Engineer: The site on prefoldin subunit beta mixes hydrophobic, amide and charged side chains on helices, beside an acidic N-terminal loop. How does a minibinder cover the greasy parts while accommodating the polar ones?

The target sequence is: MSGEEISPQLQDQINRLQQARAQLQMISQQRQQVEIQLKETEEALKEIEAVTEKTPIYKSIGALLIKTKGKSDIKKELASTKESLELRKTTLEKQEGRSRERLTELQSKVESSLKLAGGTGPLNG

The starting binder, 69 residues long, is: SDEDEEEMRKLMKRFKAIFKKLMKKAGDDEKRRKILRLAEKLMRKARNAKSFLDAFIDFLVDAQQVLSQ

The two are predicted to dock like this:
Amino acid sequence: MSGEEISPQLQDQINRLQQARAQLQMISQQRQQVEIQLKETEEALKEIEAVTEKTPIYKSIGALLIKTKGKSDIKKELASTKESLELRKTTLEKQEGRSRERLTELQSKVESSLKLAGGTGPLNG
Amino acid sequence: SDEDEEEMRKLMKRFKAIFKKLMKKAGDDEKRRKILRLAEKLMRKARNAKSFLDAFIDFLVDAQQVLSQ
């Protein structure tokens, strides 16, 4: 009976593995959103270089499109946003790395449990 | 490659034993059908011992969720 069942230890290992997978997915999604925002900010900085100080510039705040002060002020705002996003990206990359290491560790434990022919249980001796 | 084939045979034996227990545990035809589909997915993914092991773990996670409904 016990040699033929999924042990409580294996069940616990599978539960922990599932939780680690969910955590990694959430962190990875957050990093991906930051990378999209960073790419958009970088593209805006590139496009603003072709604009003159007299060209009206608008920014989107929710459903509203609001006229901004000018090229110089917008470049400064975008540069500050870029710096903030780069810091957040770095933080999320570190968190993702730690979460991936934990996941790898848990997966290795499950792999070892699955490779054992039951010889470590009391009944298999 | 002979080592890989031997590892796959050991894993397949373990998988069959666990699959049989999960099918007995399922309690209704819908859950049994879902677990069978998960097993078929495993078999399609497995090409060597490494991919078999990866798919085996995915099977266990998914099958446990089916049984916990």

Analyst: We can judge each mutant against the working design, the best one so far. All structures and binding changes here are computed, not measured.

Engineer: What do K21R in helix 1 and D58E in helix 3 do together?

Analyst: The mutant ranks lower. The new arginine keeps lysine's contacts with target Glu4 and Glu5 and adds a salt bridge to Glu5. However, binder Asp58 forms a salt bridge with target Arg21, which the longer glutamate only grazes. That loss may outweigh the gain.

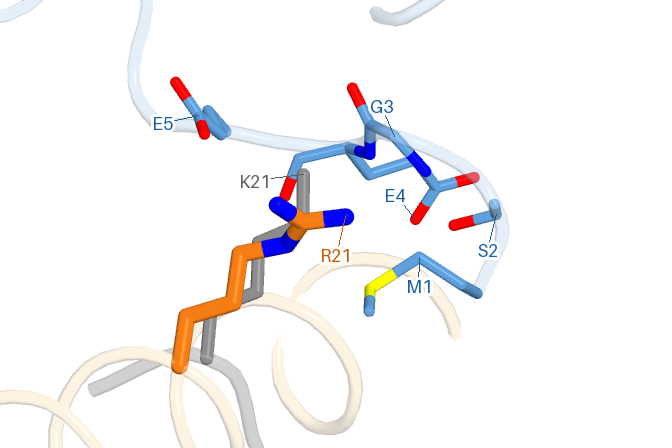
K21R beside target Met1 through Glu5, with the old side chain gray, the new one orange and target residues blue. Each close-up shows one of several predicted models, with close polar atoms joined by dashes; the text counts only contacts that most of the models share.

Engineer: What about L60F, in helix 3?

Analyst: It is predicted to bind far more weakly. Binder Leu60 rests against target Ile14 and Leu114, whereas the mutant cannot be placed reliably. A rigid aromatic ring is probably too bulky for this hydrophobic spot.

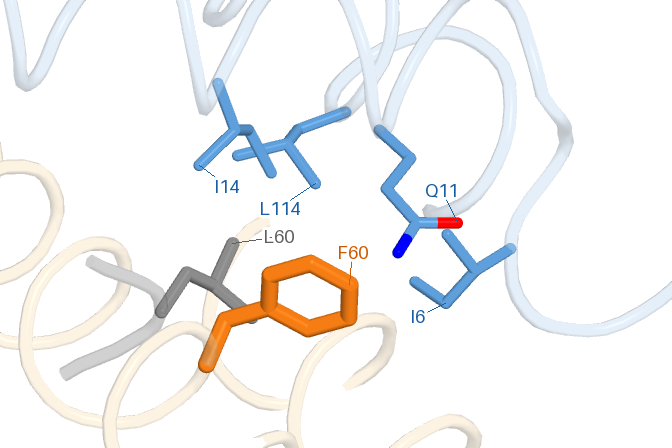
L60F with target Ile6, Gln11, Ile14 and Leu114.

Engineer: And R14K in helix 1, with D58L?

Analyst: Binding is much less likely, by the model, and no dependable arrangement emerges. Binder Arg14 only skims target Ser113, Leu114 and Gly118. Replacing target Arg21's acidic partner with leucine seems the likelier cause, though neither mutation is isolated.

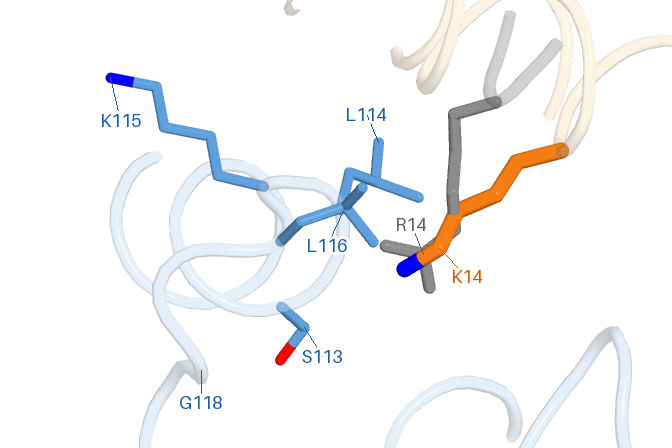
R14K near target Ser113, Leu114, Lys115 and Gly118.

Engineer: How do I57V and Q65L, both in helix 3, fare?

Analyst: This mutant is predicted to bind more tightly and becomes the working design. Valine keeps isoleucine's contacts with target Gln107, Val110 and Glu111, and leucine lies against target Gln18 as glutamine does. Binder Leu22 loses touch with target Ile6. These contacts do not explain the gain.

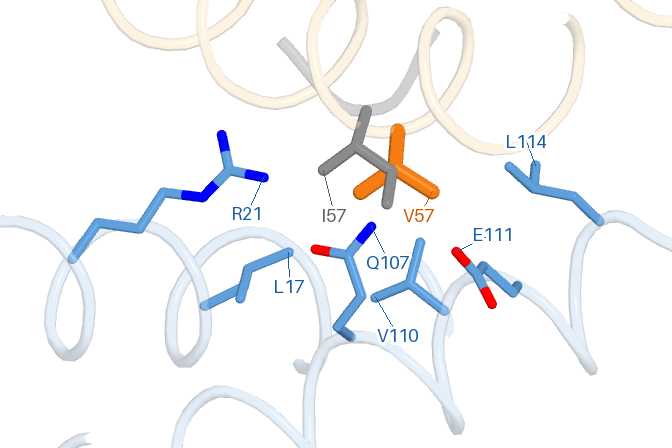
I57V with target Gln107, Val110, Glu111 and their neighbours.

Engineer: What does V61A do on that same helix?

Analyst: The ranking hardly moves, so valine stays. Both side chains meet target Leu17, Gln18 and Arg21. With alanine, target Arg21 gains a backbone hydrogen bond with binder Asp58 and a salt bridge with binder Asp62, perhaps offsetting the smaller hydrophobic surface.

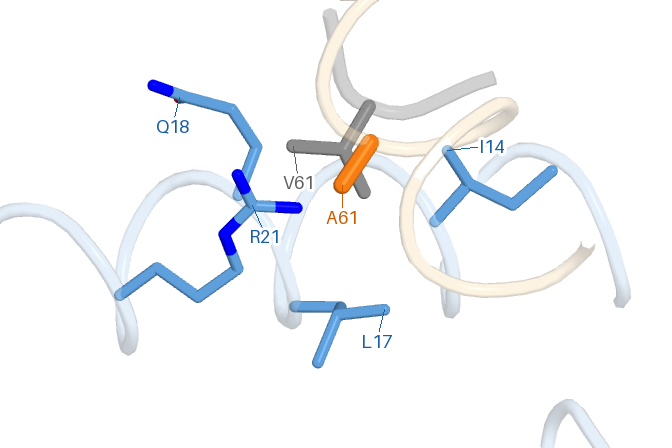
V61A facing target Ile14, Leu17, Gln18 and Arg21.

Engineer: And Q64N, a turn further along?

Analyst: The modelled interaction gets stronger, and the mutation is kept. Asparagine preserves glutamine's hydrogen bonds to target Gln11 and Asn15 and its contact with target Ile14, while adding a hydrogen bond to target Gln18. The shorter amide apparently fits this polar cluster better. Binder Ile18 also gains contact with target Glu5.

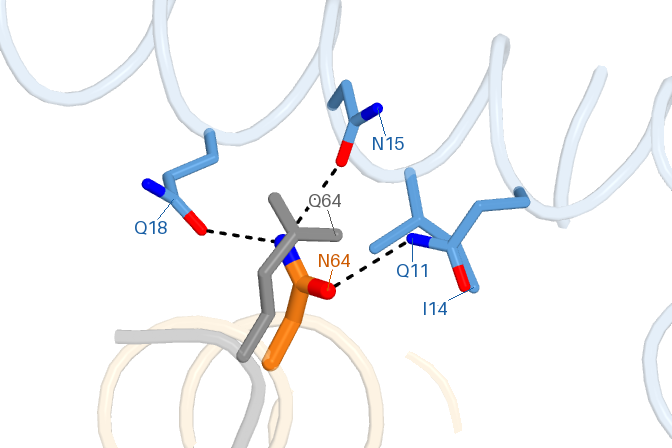
Q64N among target Gln11, Ile14, Asn15 and Gln18.

Engineer: What happens with I18Y in helix 1 plus L60M?

Analyst: That pair is predicted to bind worse. Binder Ile18 touches target Glu5 and Ile6, while tyrosine keeps only Ile6. Methionine retains leucine's partners, target Ile14 and Leu114. Either the lost loop contact or methionine's flexibility could be responsible.

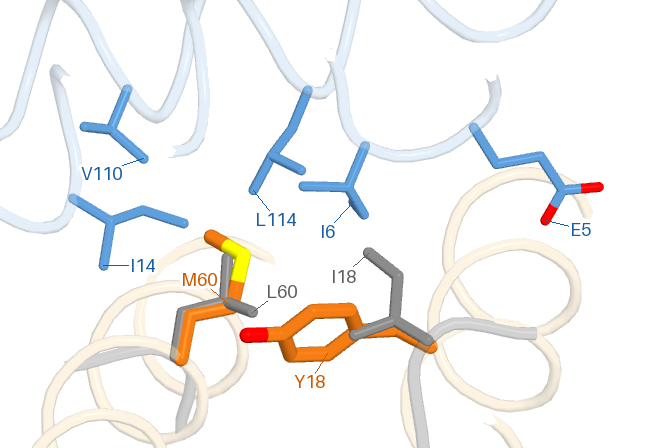
L60M and I18Y with target Glu5, Ile6, Ile14, Val110 and Leu114.

Engineer: How about E7L in helix 1 with L60F?

Analyst: It ranks far lower, with no trustworthy bound structure. Binder Glu7 only brushes target Lys115, while binder Leu60 sits against target Ile14 and Leu114. Phenylalanine is the main suspect, given its effect alone.

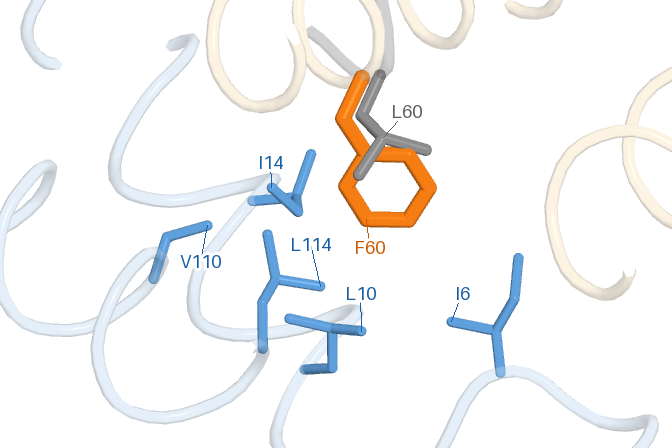
L60F amid target Ile6, Leu10, Ile14, Val110 and Leu114.

Engineer: What about A17G, in helix 1?

Analyst: Predicted binding is about the same, and alanine stays. Its methyl group meets target Glu5, whereas glycine scarcely reaches target Glu4, so that contact seems to matter little.

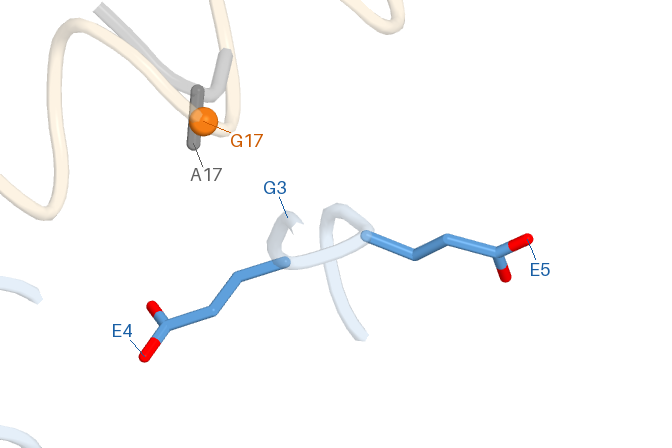
A17G beside target Gly3, Glu4 and Glu5.

Engineer: And E40A, in helix 2?

Analyst: It ranks about level and is not adopted. Neither side chain has a lasting target contact, which probably explains why the charge is dispensable.

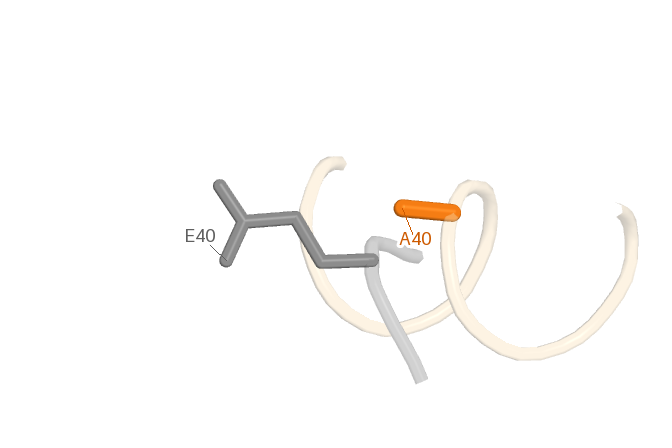
E40A, with no target residue close enough to draw.

Engineer: What comes of D54N and D58N in helix 3?

Analyst: The modelled interaction is essentially unchanged, so both aspartates remain. Binder Asp54 sits near the like-charged target Glu111, while asparagine only grazes that residue and target Gln107. At binder position 58, the salt bridge to target Arg21 becomes a hydrogen bond. Less repulsion may balance less attraction.

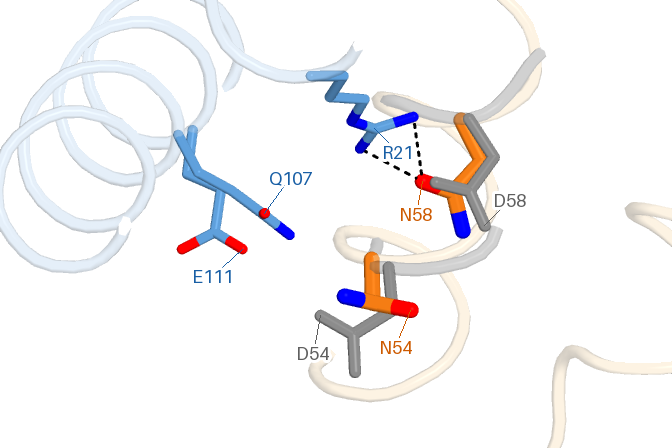
D54N and D58N with target Arg21, Gln107 and Glu111.

Engineer: How does K16R in helix 1 compare?

Analyst: It is about as likely to bind, by the model, and lysine stays. The charge is conserved, and neither residue engages the target consistently.

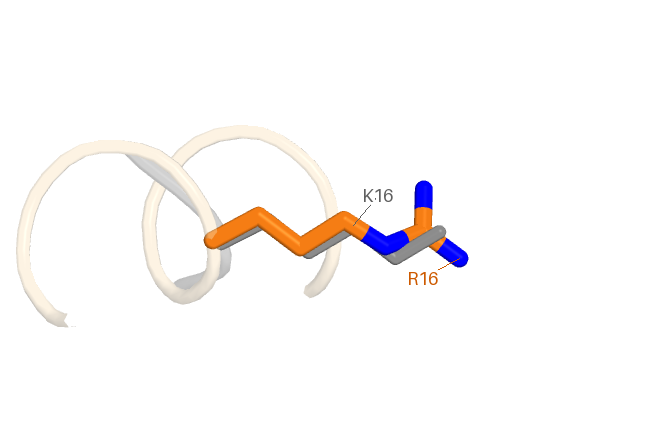
K16R, with no target residue within drawing range.

Engineer: What about D58S with N64R?

Analyst: This mutant is predicted to bind far worse. Serine gives up the salt bridge to target Arg21. Arginine still reaches target Ile14 and Asn15 but loses the hydrogen bonds to target Gln11 and Gln18, and binder Arg14 loses its packing against target Leu114. Both mutations plausibly contribute.

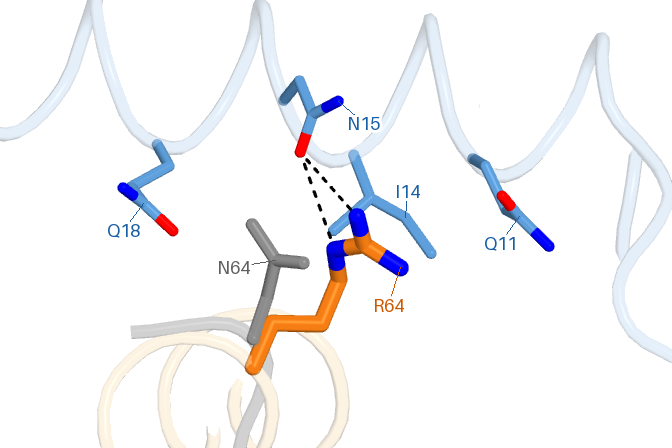
N64R among target Gln11, Ile14, Asn15 and Gln18.

Engineer: And K21E in helix 1, with K50R in helix 3?

Analyst: The pair ranks higher, and both join the working design. Binder Lys21 simply leans on target Glu5, whereas glutamate also touches target Gly3 and hydrogen-bonds to the backbone of target Glu4 and Glu5. A carboxylate can accept bonds from backbone NH groups even in an acidic loop. Binder Arg50 forms a salt bridge with target Glu111, where lysine has no steady partner. Either change could supply the gain.

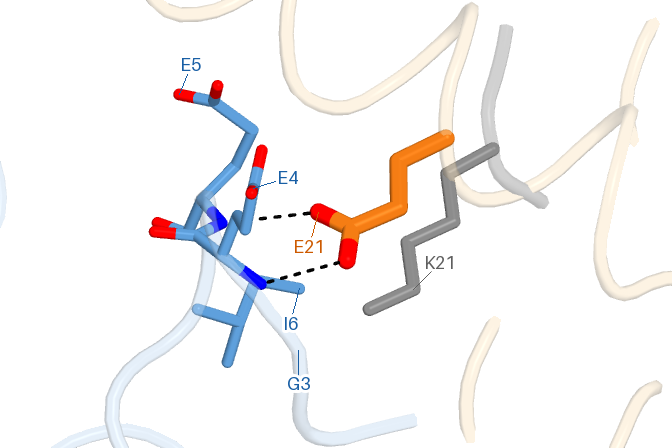
K21E beside target Gly3, Glu4, Glu5 and Ile6.

Engineer: What do L60M and N64Y do together?

Analyst: The modelled interaction gets much weaker, and the binder sits differently. Methionine keeps target Leu114 but trades target Met1 and Ile14 for Gln107 and Glu111. Tyrosine lies against target Leu10, Gln11 and Ile14 without asparagine's hydrogen bonds, which may help set the binder's orientation.

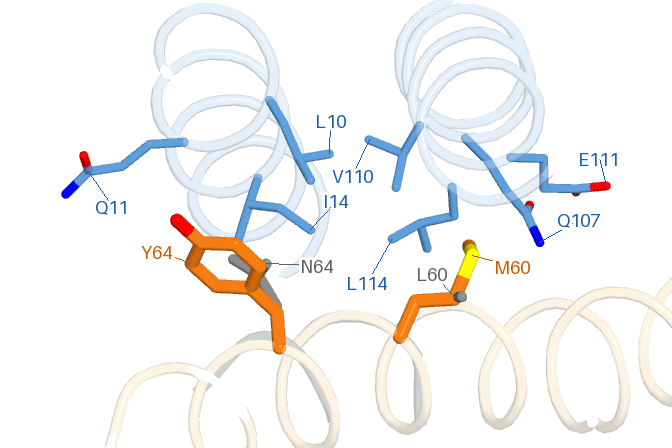
N64Y and L60M, with the old binder laid onto the new pose, near target Leu10, Gln11, Ile14, Gln107, Glu111 and Leu114.

Engineer: How about E21F, with A63P in helix 3?

Analyst: It ranks far lower. Phenylalanine touches target Glu5 and Ile6 but cannot make glutamate's hydrogen bonds. Binder position 63 goes from brushing target Met1 to brushing target Gln18. Proline may distort the helix, since binder Val57 loses target Val110 and binder Asn64 loses target Gln11 and Ile14.

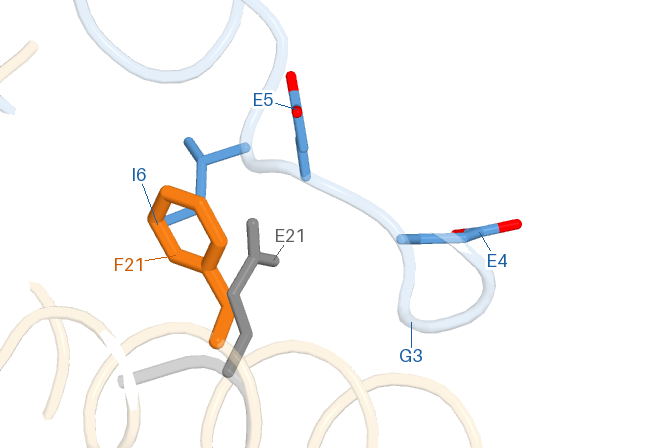
E21F near target Gly3, Glu4, Glu5 and Ile6.

Engineer: And E7V, with L67A in helix 3?

Analyst: Predicted binding barely changes, so neither is kept. Binder Glu7's salt bridge to target Lys115 disappears, as does binder Leu67's contact with target Met1. A new contact between binder Leu11 and target Leu114 may compensate.

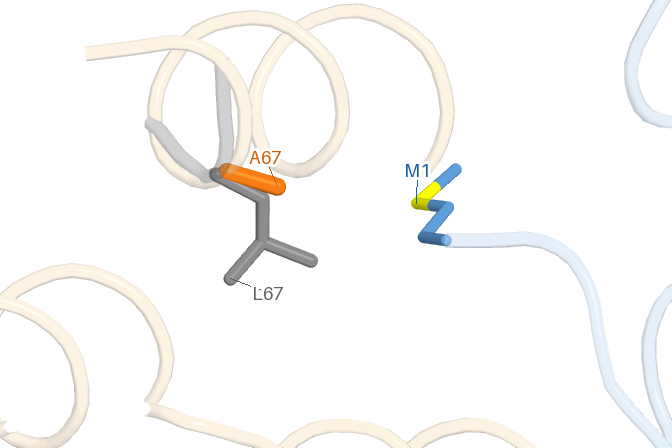
L67A beside target Met1.

Engineer: Which design comes out best overall?

Analyst: The one carrying K21E, K50R, I57V, Q64N and Q65L. It ranks far higher than the start, and its interface is predicted with confidence.

Its sequence is: SDEDEEEMRKLMKRFKAIFKELMKKAGDDEKRRKILRLAEKLMRKARNARSFLDAFVDFLVDANLVLSQ

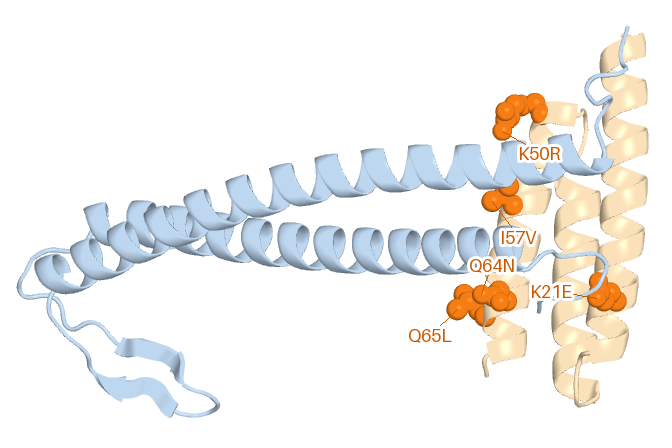
The whole final complex, with the target pale blue, the binder pale orange and side chains that differ from the start as orange spheres.

Engineer: So what does this target want from a binder?

Analyst: The predictions favor an interface carried by binder helix 3. The clearest preferences are leucine at 60, against target Ile14 and Leu114, and a short amide at 64, bonding to target Gln11, Asn15 and Gln18. Aliphatic side chains at binder positions 57, 61 and 65 flank them, with alanine tolerated at 61.

Paired mutations suggest, less firmly, aspartate or asparagine at 58 for target Arg21, arginine at 50 for target Glu111, and glutamate at 21 in helix 1 for the target loop's backbone. The predictions argue against phenylalanine at 60. From combinations only, they also disfavor methionine there, bulky residues at 64, losing the polar link to target Arg21, aromatics at 18 or 21, and proline within helix 3.